Designing a minibinder for a cytochrome c oxidase copper chaperone

The starting design is an 80-residue minibinder whose second helix lies against the cytochrome c oxidase copper chaperone of Dendrobium catenatum. All structures and binding effects described here are predicted by computer, and none is measured in a laboratory.

Target sequence: MPGTPAISQTALTTEPDSNPKPKKNICCACPETRKLRDECIIEHGESACTKWIEAHKQCLRAEGFNVL

Starting design: NQHGHLSSAARRALIARIERQMRSVERQRSSLARRIRRLEAAGLKSEADRAERRRLARQYVRGLNRHLELEDQLVQAMQQ

The two are predicted to dock like this:
Amino acid sequence: MPGTPAISQTALTTEPDSNPKPKKNICCACPETRKLRDECIIEHGESACTKWIEAHKQCLRAEGFNVL
Amino acid sequence: NQHGHLSSAARRALIARIERQMRSVERQRSSLARRIRRLEAAGLKSEADRAERRRLARQYVRGLNRHLELEDQLVQAMQQ
């Protein structure tokens, strides 16, 4: 896995630590749950992947994002 | 004073733009879901059909991520 998302904190990424903490893009947050959700949905369809979808949303909420 | 504070007109315009983008993403995801279901119902008989399903599923997932981005932006815009 070449990159983790920007840590805005930020999450692990292939970039050096040029982002000094406070901002992260939601596209780059929670890379591990994002990957698990994405791979599950691609292989099995969204309805089979509710656990990973919710895990990713919970991780995003913990990072301060406003997801429903 | 414009330090992170929008006029009412600018805030309304921003919210409207985000809402248009969200509707567009929702329509695209719905279309992709229907196409995926059609391939699955046909049985995924060839490697070409399975590859096409995976291609559509990747697009579907990109739409999920884009929708999450827009949800966060919408809440932030409503707080301006």
């Amino acid at each position: 896995m070449p990159g983790t998302p920007a840590i805005s904190q930020t999450a692990l990424t292939t970039e050096p630590d040029s982002n000094p903490k406070p901002k992260k893009n939601i596209c780059c947050a929670c890379p591990e749950t994002r990957k698990l959700r994405d791979e599950c949905i691609i292989e099995h369809g969204e309805s089979a992947c509710t656990k990973w979808i919710e895990a990713h949303k919970q991780c995003l909420r913990a990072e301060g994002f406003n997801v429903l | 004073n414009q330090h992170g504070h929008l006029s009412s007109a600018a805030r309304r315009a921003l919210i409207a733009r985000i809402e248009r983008q969200m509707r567009s993403v929702e329509r695209q995801r719905s279309s992709l879901a229907r196409r995926i279901r059609r391939l699955e119902a046909a049985g995924l008989k060839s490697e070409a059909d399975r590859a096409e399903r995976r291609r559509l599923a990747r697009q579907y997932v990109r739409g999920l991520n884009r929708h999450l981005e827009l949800e966060d932006q919408l809440v932030q815009a409503m707080q301006q």

At one end of the interface, binder R53, A57, R58, Y60 and V61 gather around a target helix bearing D38, I41 and I42, with Y60 also hydrogen bonding to target E46. In the middle, binder N65 hydrogen bonds to target R37, and binder E69 rests on target I26. At the other end, binder L68, E71, D72 and V75 meet the target loop running from F65 to L68. Every substitution below is in the binder, and each variant is compared with the baseline, the best design up to that point.

1. What does R58->V do to the design? The variant ranks about the same as the baseline. Valine rests against target I42 just as arginine does, and binder V61 picks up a contact with I42 too. This suggests that position 58 offers a little nonpolar surface and has no need of a positive charge.

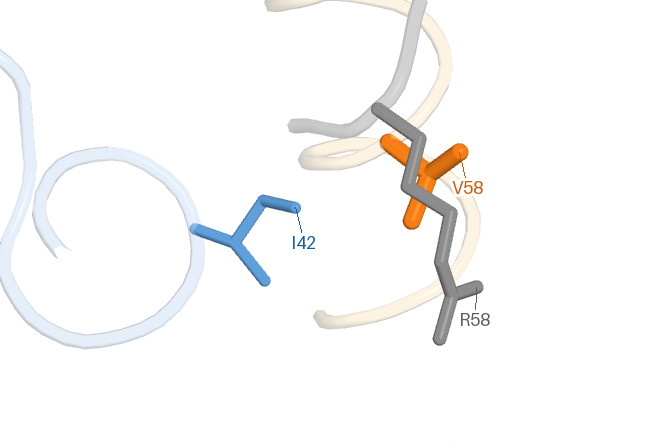
R58->V beside target I42, with the old side chain in gray, the new one in orange and target residues in blue. The close-ups each come from a single predicted structure, whose polar contacts are dashed; only those that persist from model to model count as bonds in the text.

2. How does R54->H fare? The ranking hardly moves. Arginine only grazes target I42 and E43, and histidine only grazes I42, so there seems to be little to gain or lose in the exchange.

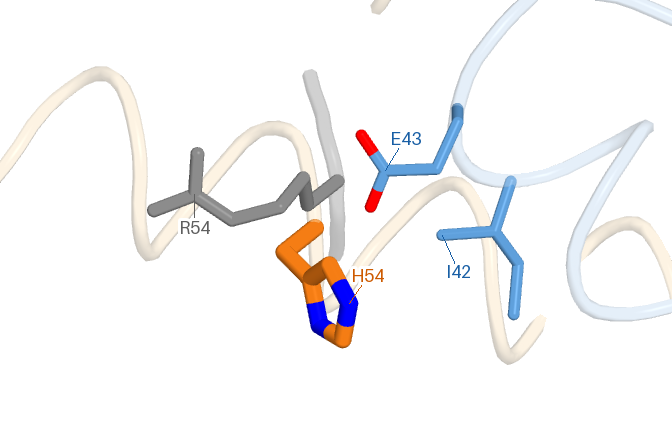
R54->H with target I42 and E43.

3. What happens with R53->Y + E69->L? This variant ranks far worse. Binder R53 donates a hydrogen bond to the backbone of target I42, whereas the tyrosine merely brushes target I41, I42 and G45. Leucine at 69 keeps the glutamate's contact with target I26 but removes a negative charge. Either the lost bond or the lost charge could matter, and this pair cannot separate them.

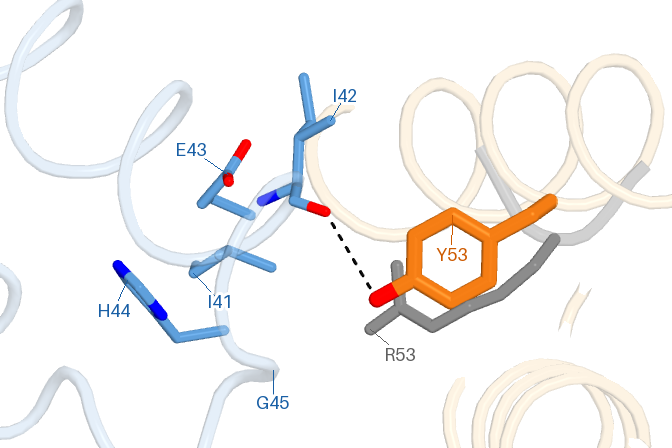
R53->Y with the target stretch from I41 to G45.

4. Where does N65->D leave the design? It ranks better and becomes the baseline. Aspartate is nearly the same shape as asparagine, but its negative charge turns the hydrogen bond with target R37 into a salt bridge, the likely source of the gain. Further along the helix, binder L68 now touches target K57, and binder V75 touches target L68.

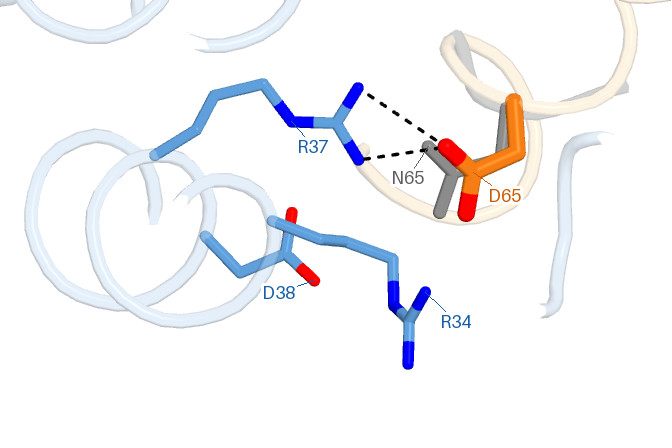
N65->D with target R34, R37 and D38.

5. How does Y60->K + D72->K compare with the baseline? The pair ranks worse, and the binder shifts on the target. Lysine at 60 forms a salt bridge with target E46 but gives up the tyrosine's packing against target I41 and E46. Binder D72 hydrogen bonds to both the backbone and side chain of target N66, while lysine there retains only the contact with target F65. The new salt bridge, and a new contact between binder L68 and target L60, apparently fail to offset these losses.

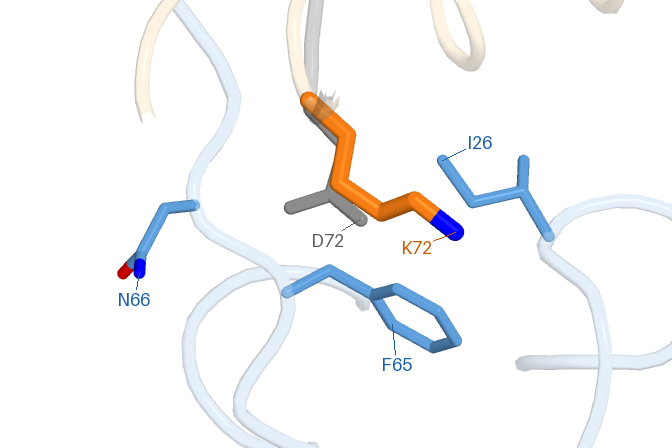
D72->K with target I26, F65 and N66.

6. What is the effect of A57->S + L64->F? The result ranks worse than the baseline. Serine sits on target I42 as alanine does, though it brings a polar hydroxyl to a nonpolar neighbor. Binder L64 makes only glancing contact with target R37, I41 and E46, whereas phenylalanine presses on these and on target I53. The hydroxyl or the rigid ring may fit poorly, but the contacts alone do not explain the drop.

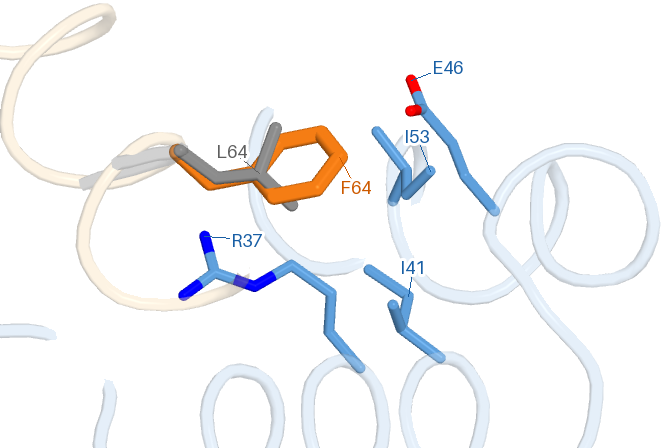
L64->F with target R37, I41, E46 and I53.

7. Does R53->H change the ranking? The variant comes out about level with the baseline. The shorter histidine loses the hydrogen bond to the backbone of target I42, and binder V75 slips away from target L68. That bond therefore appears dispensable, which makes its loss a less convincing explanation for variant 3.

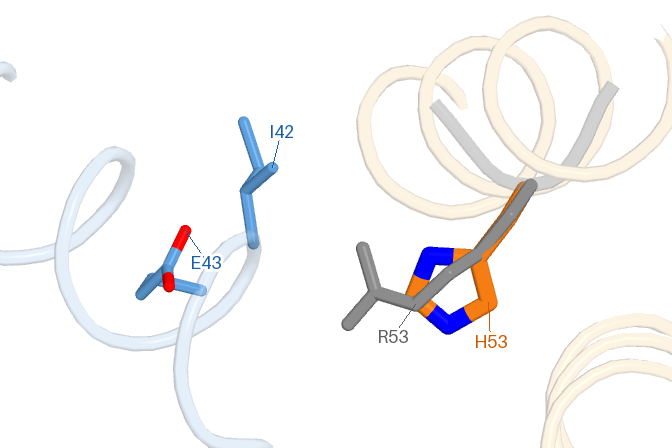
R53->H with target I42 and E43.

8. What comes of E71->T? There is no real change in rank. Glutamate lies against target L68 and hydrogen bonds to its backbone. Threonine drops the bond but packs against both target V67 and L68, so nonpolar contact seems to serve about as well at this spot.

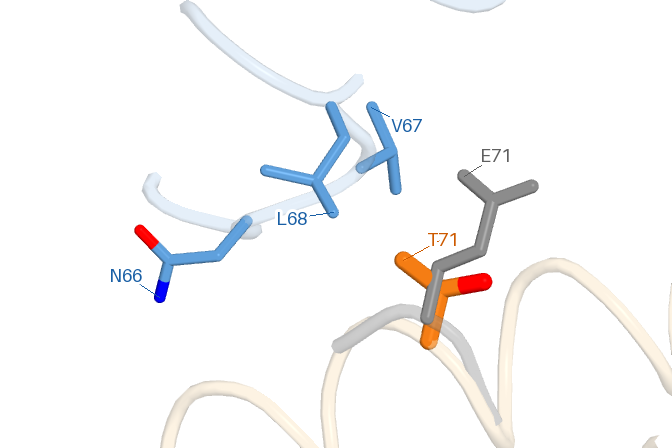
E71->T with target N66, V67 and L68.

9. How does the design respond to V75->I? Its rank stays about the same. Both branched side chains rest on target N66 and L68, and the extra carbon of isoleucine finds no new partner.

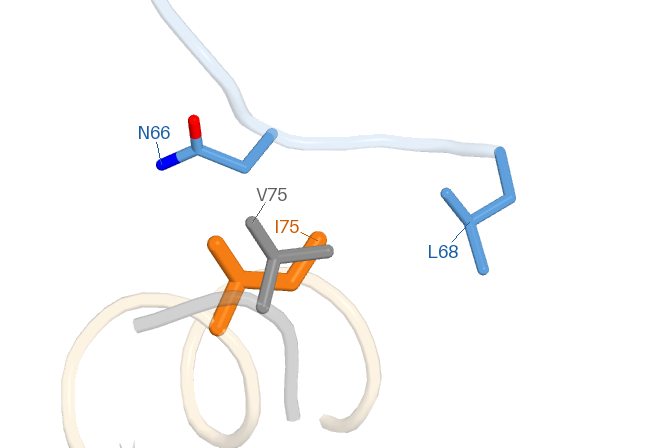
V75->I with target N66 and L68.

10. Where does A57->M + L64->W land? It ranks worse. Methionine extends the contact at position 57 from target I42 to I41. Tryptophan, in place of the loosely touching leucine, lies against target R37, E46, I53 and K57 and hydrogen bonds to E46. As in variant 6, a larger contact surface does not lift the design. An aromatic ring may be awkward at 64, or position 57 may favor alanine, but both variants change both sites.

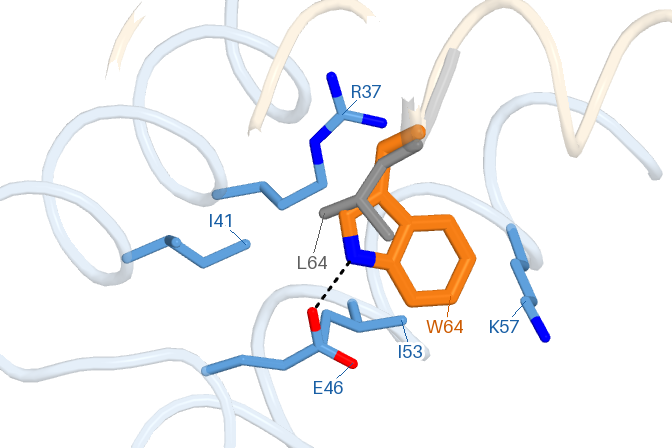
L64->W with target R37, I41, E46, I53 and K57, the old binder being laid onto the new pose.

11. What follows from V61->R + L68->N? The variant ranks far worse and has no reliably predicted binding position, so its new contacts cannot be read. In the baseline, binder V61 nestles against target D38 and I41, and binder L68 against target I26, K57 and V67. A long charged residue and a small polar one plausibly disrupt this packing, though the share of each is unknown.

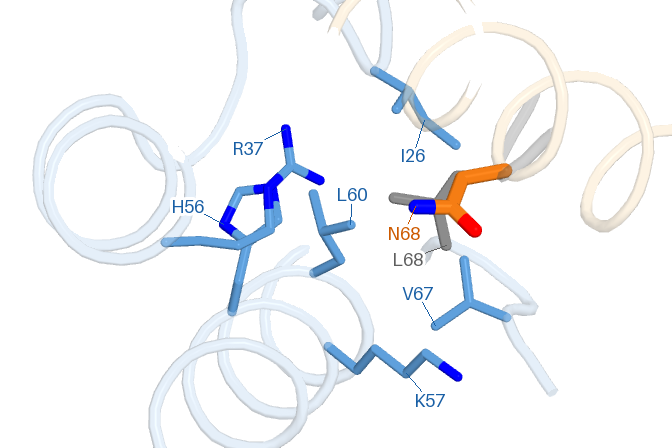
L68->N with target I26, K57, V67 and nearby residues, the variant being laid onto the earlier design's pose.

12. What about R53->Y + E69->D? This pair ranks about even with the baseline. Here tyrosine preserves the hydrogen bond to the backbone of target I42, aspartate keeps the contact with target I26, and binder D72 gains a salt bridge with target K23. Since tyrosine is tolerated here, leucine at 69 becomes the likelier culprit in variant 3, although the baseline and the tyrosine's contacts also differ between the two.

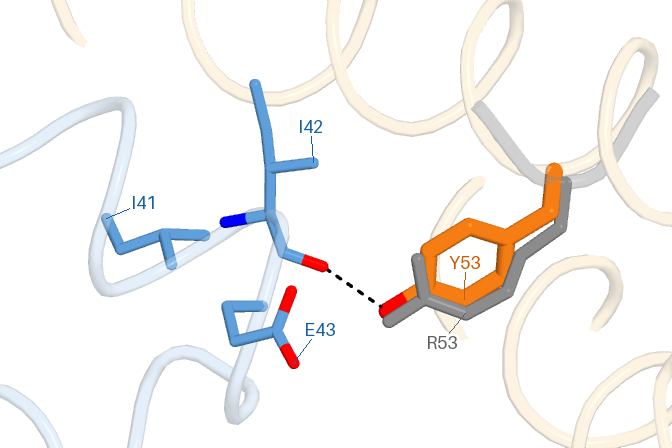
R53->Y with target I41, I42 and E43.

13. How does A57->V + D65->Q turn out? It ranks worse than the baseline. Valine adds target I41 to the alanine's contact with I42, while neutral glutamine loses the salt bridge to target R37 and leans on target R34 instead. Binder Y60 also lets go of target I41, and binder V75 of target L68. Given variant 4, the missing salt bridge is a reasonable suspect, but the valine may contribute.

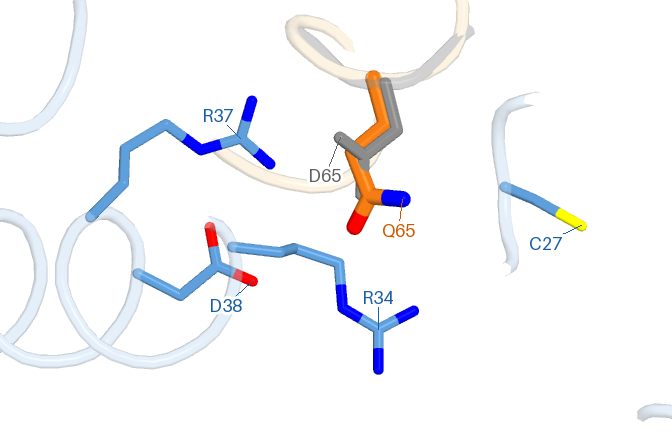
D65->Q with target C27, R34, R37 and D38, the old binder being laid onto the new pose.

14. What does D72->G do? The design ranks far worse. Glycine loses the aspartate's packing on target F65 and its hydrogen bonds with target N66, which it now scarcely reaches. The effect spreads, as binder L68 leaves target K57 and V67, and binder E71 loses its bond to the backbone of target L68. Binder D72 appears to anchor this whole end of the interface.

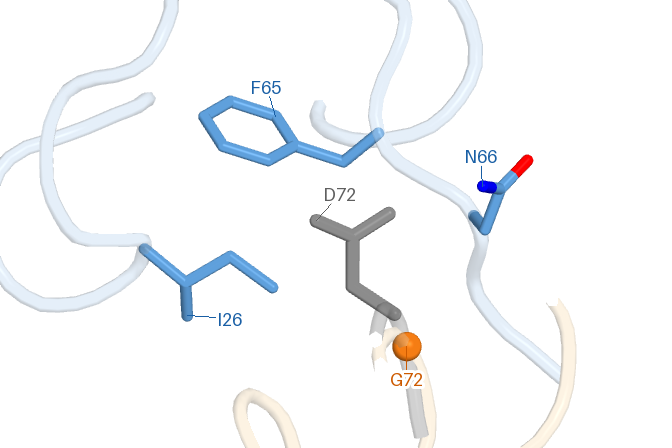
D72->G with target I26, F65 and N66.

15. And how does D72->A compare? It ranks worse, though by less than glycine. Alanine only skims target I26, N66 and V67, without the hydrogen bonds to N66 or the packing on target F65, but the neighboring contacts survive. Alanine favors a helix much more than glycine does, which may explain the milder drop. Both results point to the value of the aspartate side chain.

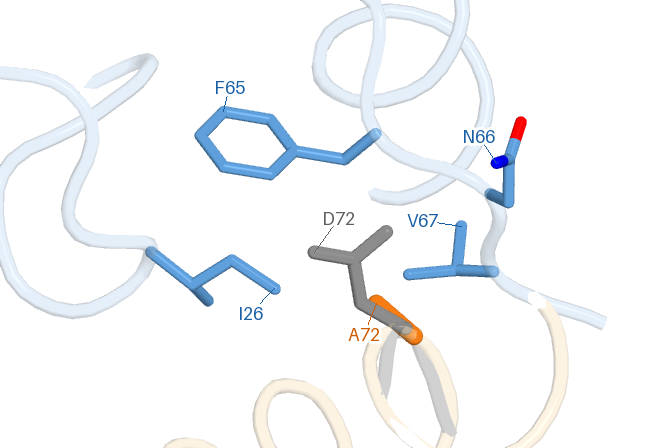
D72->A with target I26, F65, N66 and V67.

16. What is the outcome of L64->M + E69->D? The variant ranks better and takes over as the baseline. Where leucine makes only light contact, methionine settles against target R37, I41 and I53, and aspartate at 69 stays on target I26. Binder R58 gains contact with target I42, while binder Y60 loses target I41 and binder V75 loses target L68. Flexible methionine may fill this space more comfortably than the rings of variants 6 and 10. It is the likelier contributor, since E69->D brings no gain in variant 12, but neither substitution is tested alone.

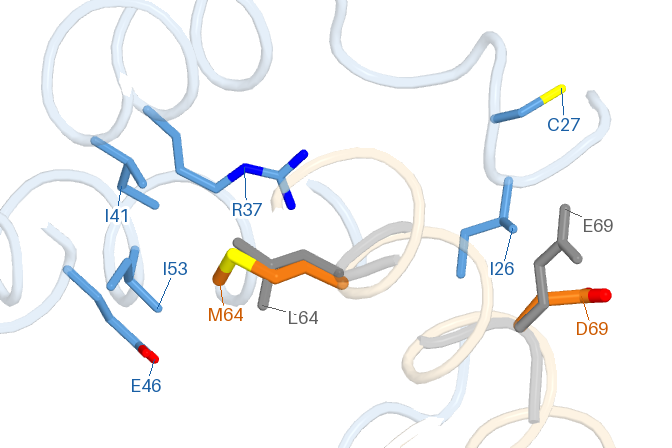
L64->M + E69->D with target I26, C27, R37, I41, E46 and I53.

17. Does R54->Y make a difference? The ranking is essentially unchanged. In this baseline binder R54 rests on target I42, and tyrosine does the same. Binder Y60 regains target I41 as binder R58 loses target I42. Together with variant 2, this suggests that position 54 accepts quite different side chains.

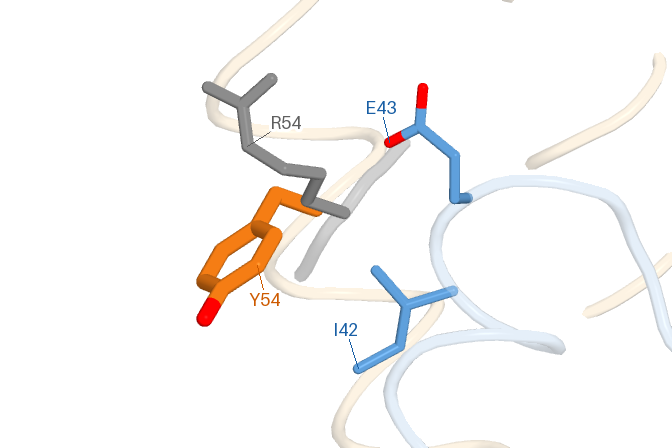
R54->Y with target I42 and E43.

The best design overall is variant 16, which carries L64->M + N65->D + E69->D. It ranks far better than the starting design, and its interface is predicted with confidence. The model also shows a salt bridge between target E46 and binder R29, on the first helix.

Final design: NQHGHLSSAARRALIARIERQMRSVERQRSSLARRIRRLEAAGLKSEADRAERRRLARQYVRGMDRHLDLEDQLVQAMQQ

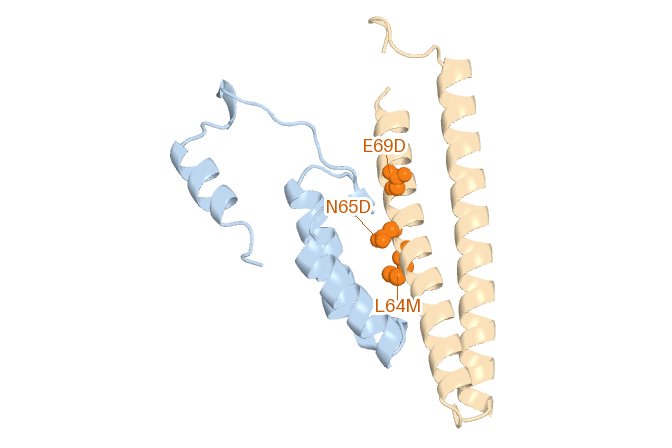
The whole final complex, with the target in pale blue, the binder in pale orange and the side chains that differ from the start as orange spheres.

Against this target, the predictions most clearly favor two aspartates in the binder. D65 pairs with target R37, and is preferred to asparagine despite the like charge of nearby target D38. D72 hydrogen bonds to target N66 and packs on target F65, and glycine or alanine there lowers the rank, as does the pair containing lysine.

The predictions also favor nonpolar packing along the binder helix, although this evidence comes from paired substitutions. That means small A57 on target I42, V61 on target D38 and I41, flexible M64 against target R37, I41 and I53, and L68 against target K57 and V67. Binder Y60 is worth keeping beside target E46, as is an acidic residue at binder position 69. Binder positions 53, 54, 58, 71 and 75 show some freedom. The changes to be wary of are aromatic rings at 64, replacements for alanine at 57, leucine at 69, and charged or polar residues at 61 and 68.